A methionine, set on a helix among other hydrophobic side chains and bordered by charged ones, marked the site studied here on a deoxynucleoside monophosphate kinase from a viral metagenome. All structures and binding effects described below were computed, and none was measured.

The target sequence, possibly a single domain of the enzyme, was: MSIILIRGYSHSGKDFAGNILCTQYGYQRVAFADSLKQMVADLYPISIEMLHTQEGKRQICEQDPLKRTYRQILIDEAIRVRTIDDNCFAKACCKEIQQKNMERVVITDWRYPNELEVVQSYFPHRTILPLCVVRSSQKESPVCDRSEYQLQNRQHDYTLINNMDESLYQEIDTFMNSSTMRLHSHPI

The starting design, a helical minibinder of 64 residues, was: MASRAELRKELGAIFRRVMEKYSDKSEEVRDEAYKEYVYLIIGGDVSDEEIEEVLARFRALLRE

Modelled complex:
Amino acid sequence: MSIILIRGYSHSGKDFAGNILCTQYGYQRVAFADSLKQMVADLYPISIEMLHTQEGKRQICEQDPLKRTYRQILIDEAIRVRTIDDNCFAKACCKEIQQKNMERVVITDWRYPNELEVVQSYFPHRTILPLCVVRSSQKESPVCDRSEYQLQNRQHDYTLINNMDESLYQEIDTFMNSSTMRLHSHPI
Amino acid sequence: MASRAELRKELGAIFRRVMEKYSDKSEEVRDEAYKEYVYLIIGGDVSDEEIEEVLARFRALLRE
Repeated sequence: MSIILIRGYSHSGKDFAGNILCTQYGYQRVAFADSLKQMVADLYPISIEMLHTQEGKRQICEQDPLKRTYRQILIDEAIRVRTIDDNCFAKACCKEIQQKNMERVVITDWRYPNELEVVQSYFPHRTILPLCVVRSSQKESPVCDRSEYQLQNRQHDYTLINNMDESLYQEIDTFMNSSTMRLHSHPI
Repeated sequence: MASRAELRKELGAIFRRVMEKYSDKSEEVRDEAYKEYVYLIIGGDVSDEEIEEVLARFRALLRE
């Protein structure tokens, strides 16, 4: 009963890796941002489906007095929630995992050290595996945001190389059969 | 009787009005309202009755 946390820069292929784990290895996908997206969809006249795509997030909320894009609203609300409780989204994610009795979980949007700490606190008897996805041509994040660099100093996370082709399937198969998957809970 | 989804939408709308009304006023009022809203929407497993109680508190703030 493992929980995999995927980190990597924007556009590194985290969602691709997460999808392979779900479709080929029976994982259930959750995201730390799920509760934020639901909150924004409840608070603003925004369809939650629009919050799951880059194109959707570029839309302007016409009923917002500041005429912000959906992405800007998500960023602003996330900052405010984290000012109150920096662990709030991670706790909400863990409560969902508990309430739904999820056994194989992949969290695809890990960006902060405290998110791993919260998951470890909620599930001290489960195998919790940090996983890094790197696109082979990518040296820097394509997005200028501090959240892209909060985990960059971590050592020893299992790393998948994404060549933007079918080789990622083999990388994940190797990971799933690795001694790291079977023997280590992961470096912390 | 309003559905859970209708209550959440009403709560969001009223919460936005509270935050706007107090935008240049007491920070304590804004902070407490935001904490209640976050608890209900993100952090809590709450009943419809709890949502109605917070709605009533937010409506009272708008009348002040």

The binder met the target through its first two helices and the loop following the second. Each round altered the working design, the best obtained up to that point, and was judged against it.

The first round made p.Glu36Ser in helix 2, where the glutamate had no steady contact with the target. The computed verdict was no difference, and the replacement was set aside. Serine also stayed clear of the target, although binder Arg16 gained a hydrogen bond to the backbone of target Asp42.

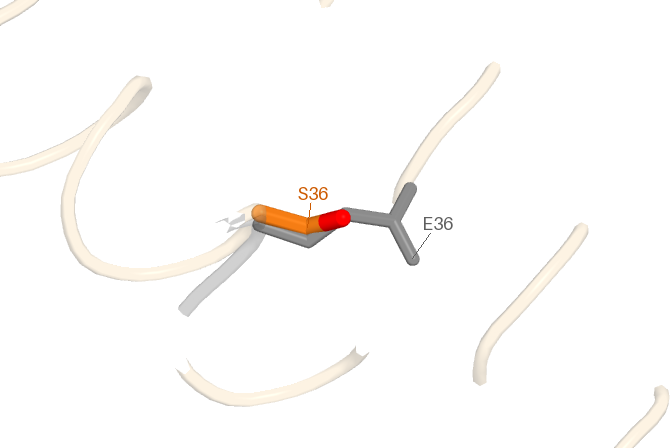
The site of p.Glu36Ser, with the old side chain gray and the new one orange; target residues, blue in these close-ups, are too distant to appear. Dashes in these pictures mark polar contacts in a single prediction; some don't hold up in repeat predictions, and the text doesn't count them.

Next, p.Phe15Trp enlarged a helix 1 ring that rested against target Leu43. For predicted binding, it was neutral and was not retained. Tryptophan still met Leu43, and new contacts arose elsewhere, including a salt bridge from binder Asp31 to target Arg80. However, binder Tyr37 left target Leu43 and binder Ile41 left target Met39, so gains and losses may have cancelled.

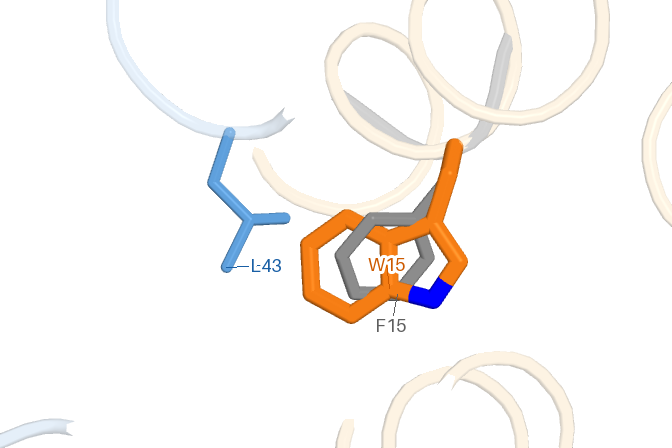
Replacement p.Phe15Trp beside target Leu43, with the old binder superimposed on the new pose.

The third round combined p.Arg16Lys and p.Tyr34His. The arginine had lain against target Leu43, while the tyrosine had hydrogen-bonded to target Glu77 and covered Arg80, Val81 and Ile84. Once both were replaced, the binder was predicted to grip more loosely than the working design. It could not be placed reliably, and neither replacement could be blamed individually.

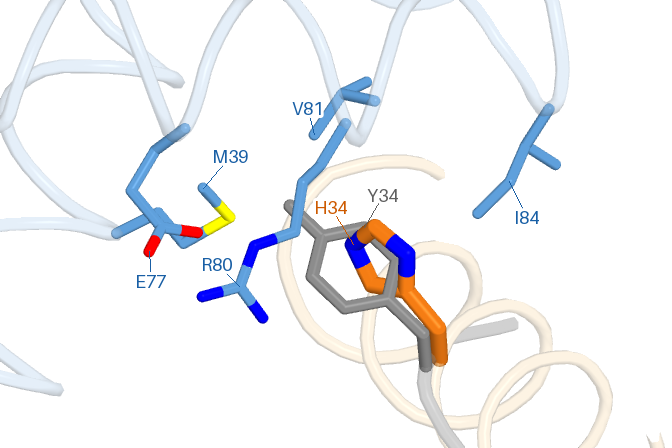
Replacement p.Tyr34His near target Met39, Glu77, Arg80, Val81 and Ile84.

In helix 1, p.Arg8Phe removed an arginine that formed a salt bridge with target Asp42. Relative to the working design, the variant probably bound worse, according to the prediction, and was dropped. Its position on the target was uncertain, but an uncharged ring was plausibly a poor partner for a carboxylate.

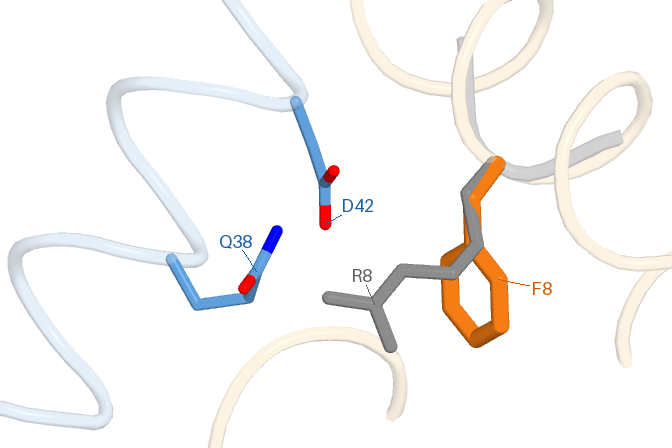
Replacement p.Arg8Phe near target Gln38 and Asp42, with the variant superimposed on the earlier pose.

The fifth round, p.Tyr37Asp, concerned a helix 2 ring lying across target Met39 and Leu43. Incorporating it was predicted to reduce affinity greatly. No dependable arrangement of the complex emerged. The likely cause was the exchange of a broad, largely nonpolar surface for a short charged group, which is costly to bury against hydrophobic residues.

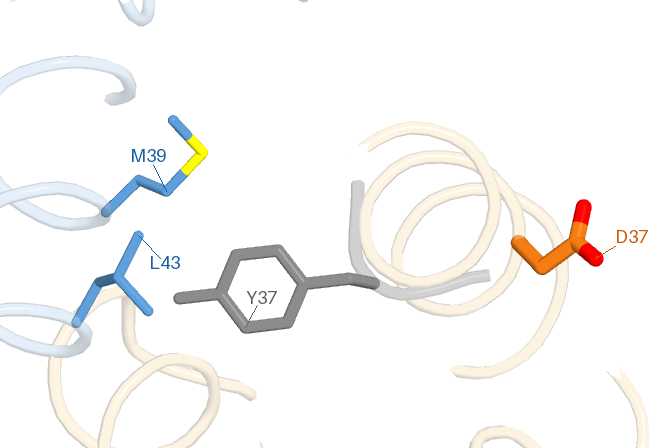
Replacement p.Tyr37Asp near target Met39 and Leu43, with the variant superimposed on the earlier pose.

In helix 3, p.Asp48Pro changed a residue without a lasting target contact. In the model it seemed neutral for binding, and the working design stood. Proline likewise remained off the interface, and a new contact between binder Asp45 and target Lys95 brought no evident benefit.

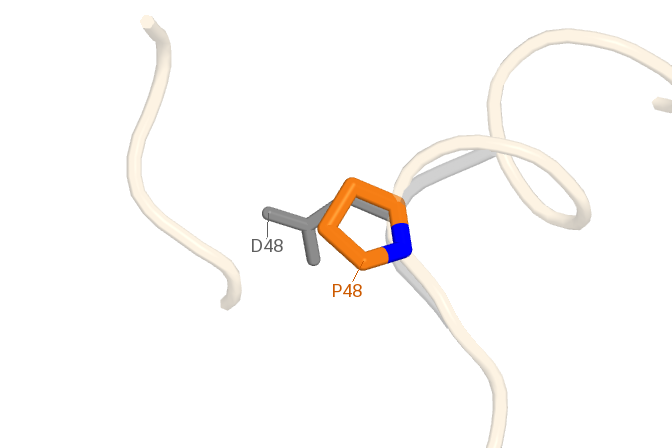
Replacement p.Asp48Pro, with the old binder superimposed on the new pose and no target residue near enough to draw.

The seventh round paired p.Gly12Glu in helix 1 with p.Asp45Asn in the loop. The glycine had only grazed target Asp42 and Leu43, and the aspartate had only grazed target Gln99. The computed verdict was far worse, and the binder's placement was unresolved. Glutamate may have crowded the helix against the target and repelled Asp42, although the two replacements were never separated.

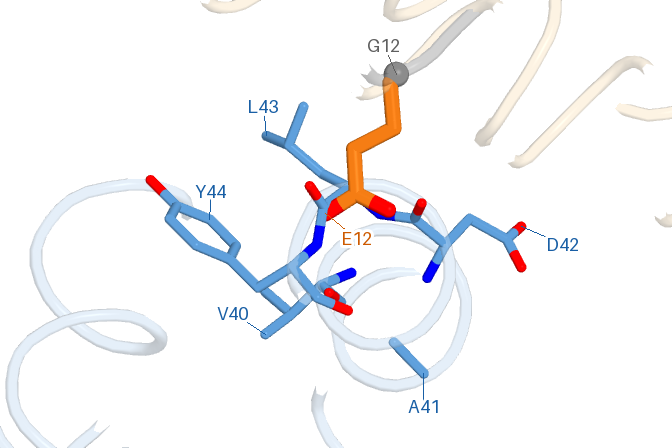
Replacement p.Gly12Glu near target Ala41, Asp42, Leu43 and Tyr44, with the variant superimposed on the earlier pose.

The following round, p.Ile41Val, shortened a helix 2 side chain that touched target Met39. For predicted binding, it was beneficial, and the variant became the working design. Valine kept the Met39 contact with one carbon fewer. It may have fitted more comfortably, but the contacts themselves did not explain the gain.

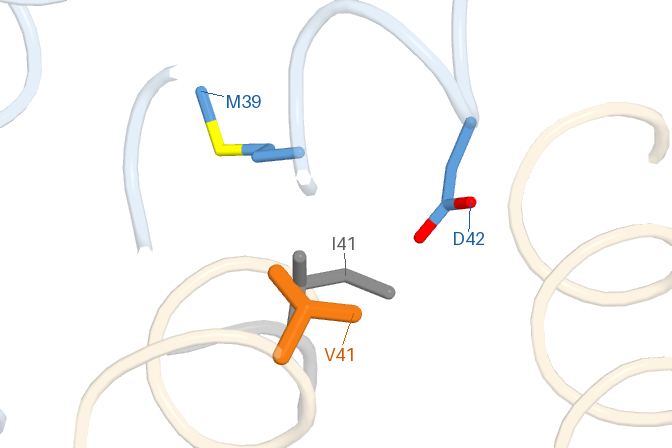
Replacement p.Ile41Val beside target Met39 and Asp42.

One helical turn earlier, p.Val38Ser altered the binder residue seated against target Val81. With this replacement, the binder was expected to hold the target far more loosely, and valine stayed. The variant had no trustworthy pose. A small hydroxyl-bearing side chain probably filled this hydrophobic position poorly.

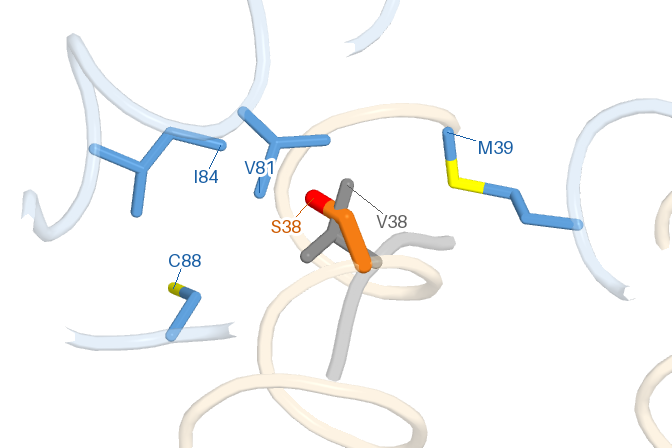
Replacement p.Val38Ser near target Met39, Val81, Ile84 and Cys88.

The tenth round made p.Tyr22Leu in helix 1, at a position with no persistent target contact. Compared with the working design, the variant was predicted to bind better, and it was carried forward with Val41. Leucine did not engage the target either. Any benefit was presumably indirect, perhaps through the binder's own helical packing.

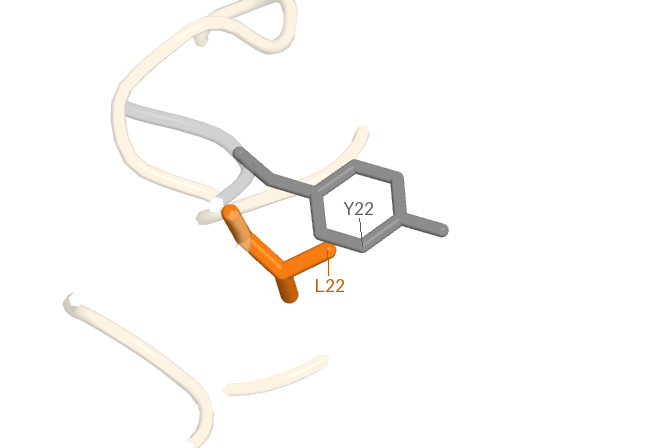
Replacement p.Tyr22Leu, with no target residue near enough to draw.

Then p.Arg16Pro and p.Val38Lys were introduced together. In the working design, the arginine leaned on target Leu43 and hydrogen-bonded to its backbone, while the valine touched target Val81 and Ile84. Incorporating the pair sharply reduced predicted affinity, and no credible pose remained. Either could have been responsible: proline disrupts helices, and lysine brought a charge to the hydrophobic position where serine had fared badly.

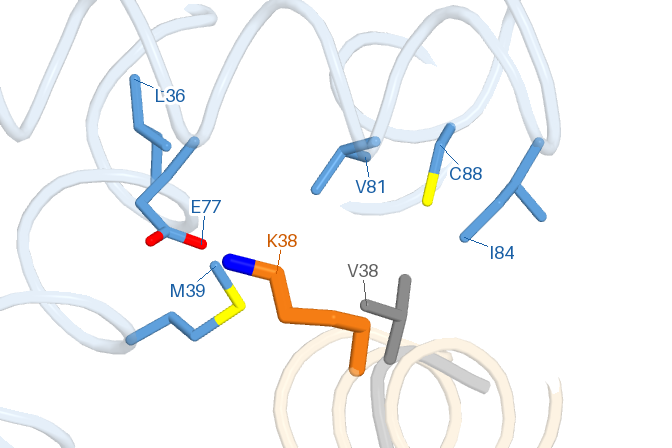
Replacement p.Val38Lys near target Met39, Glu77, Val81 and Ile84, with the variant superimposed on the earlier pose.

The twelfth round, p.Tyr34Gln, returned to the ring that bonded to target Glu77 and covered Arg80, Val81 and Ile84. It appeared to leave modelled binding about the same and was not adopted. Glutamine lay against Arg80 and hydrogen-bonded to it. Binder Tyr39 gained contacts with target Ile84 and Asp85, while a salt bridge from binder Asp31 to target Arg80 disappeared. The new contacts may have compensated, suggesting that tyrosine was not indispensable here.

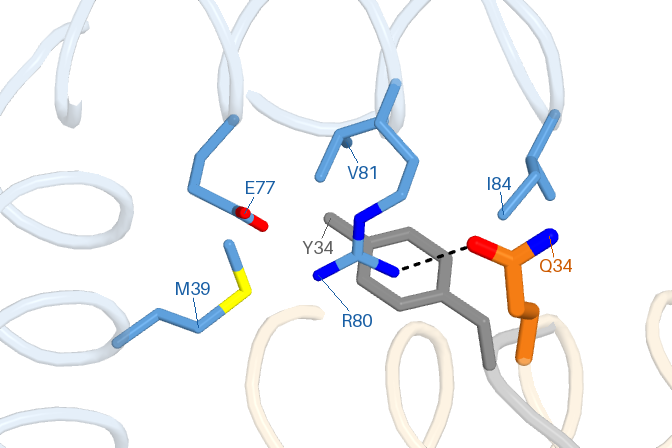
Replacement p.Tyr34Gln near target Glu77, Arg80, Val81 and Ile84.

By the time of p.Arg8Tyr, the arginine only brushed target Gln38 and Asp42. The computed verdict was far worse, and arginine was kept. Tyrosine found no stable partner on the target. The loss of such light contacts hardly explained the size of the effect, but the result agreed with the phenylalanine round in suggesting that an aromatic ring did not suit this position.

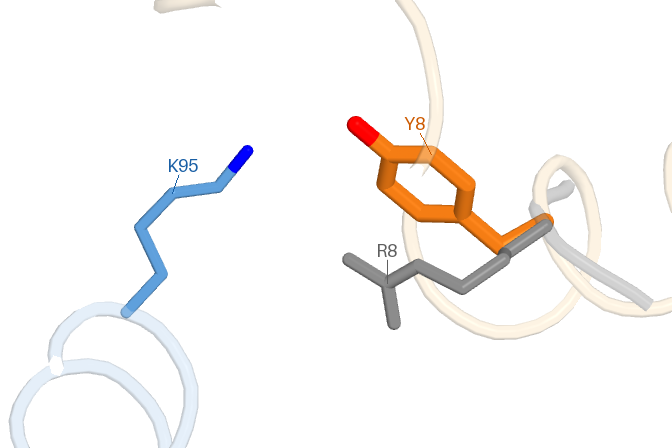
Replacement p.Arg8Tyr with target Lys95 drawn and the old binder superimposed on the new pose.

In the loop after helix 2, p.Ile42His changed a side chain nestled among target Ser35, Met39, Cys88 and Phe89. For predicted binding, it was strongly detrimental. Histidine retained only Cys88, and binder Tyr37 gave up target Leu43 while gaining a hydrogen bond to target Asp42. A flat, polar ring apparently could not fill this mostly nonpolar pocket as the branched isoleucine had.

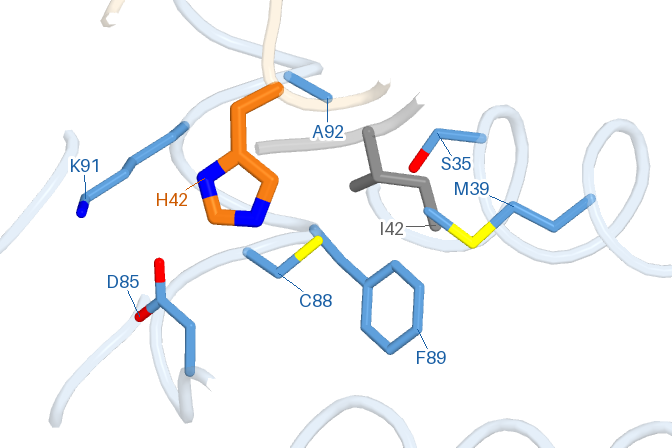
Replacement p.Ile42His among target Ser35, Met39, Cys88 and Phe89.

The fifteenth round joined p.Arg16Met to p.Arg30Gln. Binder Arg16 had contacted both the side chain and backbone of target Leu43, whereas binder Arg30 had only skimmed target Arg80. Once both were replaced, the binder was predicted to grip more tightly, and it became the working design. Methionine lacked the backbone hydrogen bond but reached target Tyr44 as well as Leu43, and glutamine still skimmed Arg80. Broader nonpolar contact, less repulsion near Arg80, or both could have accounted for the gain.

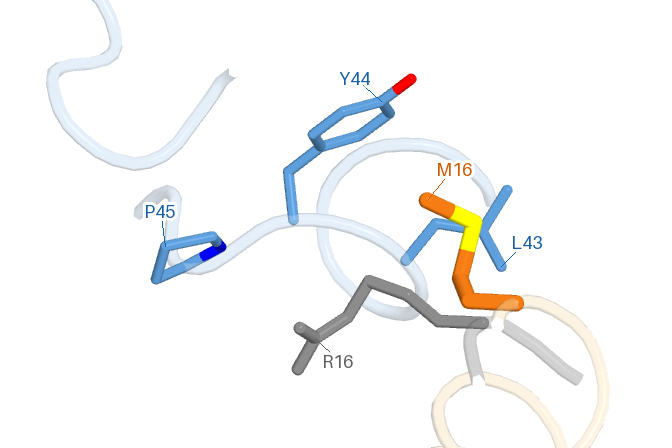
Replacement p.Arg16Met beside target Leu43, Tyr44 and Pro45.

Next, p.Gly43Ala added a methyl group to a loop residue then in marginal contact with target Lys95. Relative to the working design, the variant was modelled as binding about equally, so glycine remained. Alanine hydrogen-bonded to Lys95 through its backbone, as glycine had in the starting design, so that bond did not require the added side chain.

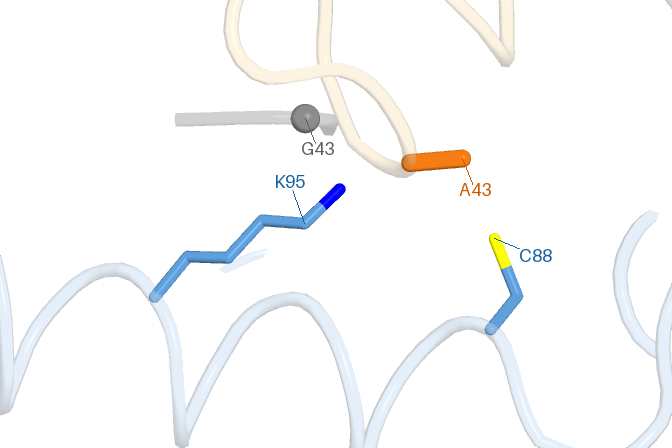
Replacement p.Gly43Ala near target Cys88 and Lys95.

The seventeenth round combined p.Met16Leu with p.Leu55Ile. The methionine had rested on target Leu43 and Tyr44, while the helix 3 leucine had no regular target contact. Incorporating both raised predicted affinity, and both were kept. Binder Leu16 preserved the contacts with Leu43 and Tyr44, and binder Ile55 stayed off the interface. A less flexible side chain at position 16 or better internal packing might have helped, but the unchanged contacts could not distinguish these explanations.

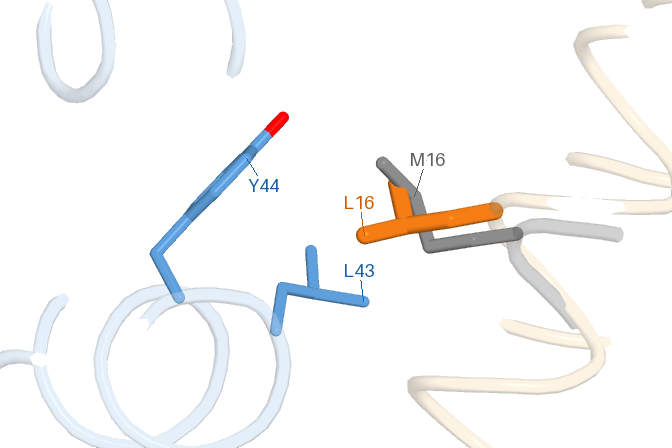
Replacement p.Met16Leu beside target Leu43 and Tyr44.

This variant was the best overall, carrying p.Arg16Leu, p.Tyr22Leu, p.Arg30Gln, p.Ile41Val and p.Leu55Ile. It was predicted to bind far better than the starting design, with a confidently modelled interface.

Its sequence was: MASRAELRKELGAIFLRVMEKLSDKSEEVQDEAYKEYVYLVIGGDVSDEEIEEVIARFRALLRE

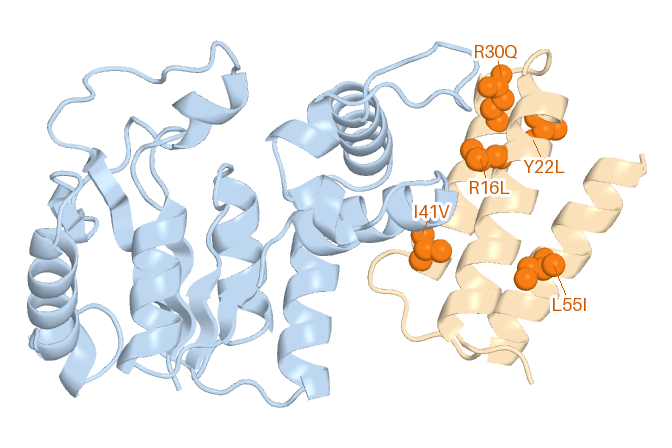
The final complex, with the target pale blue, the binder pale orange and the side chains that differ from the start shown as orange spheres.

Taken together, the predictions favored a hydrophobic center on the binder: Tyr37 across target Met39 and Leu43, Val38 against target Val81, and Ile42 in the pocket formed by target Ser35, Met39, Val81, Cys88 and Phe89. Valine was preferred to isoleucine at binder position 41, beside target Met39. Binder position 15 accepted either phenylalanine or tryptophan against target Leu43, and the best designs had a nonpolar residue at position 16 reaching target Tyr44, although it always arrived with another replacement.

Around this center, the favored design paired binder Arg8 with target Asp42 and binder Asp31 with target Arg80. Binder Lys9 bonded to the backbone of target Ala41, and the backbone of binder Gly43 bonded to target Lys95. Binder position 34, facing target Arg80, tolerated tyrosine or glutamine. The predictions argued against the polar or charged substitutes tried at binder positions 37, 38 and 42 and against aromatic rings at position 8. Less certainly, since each was tried only in a pair, they also discouraged glutamate at position 12 and proline at position 16.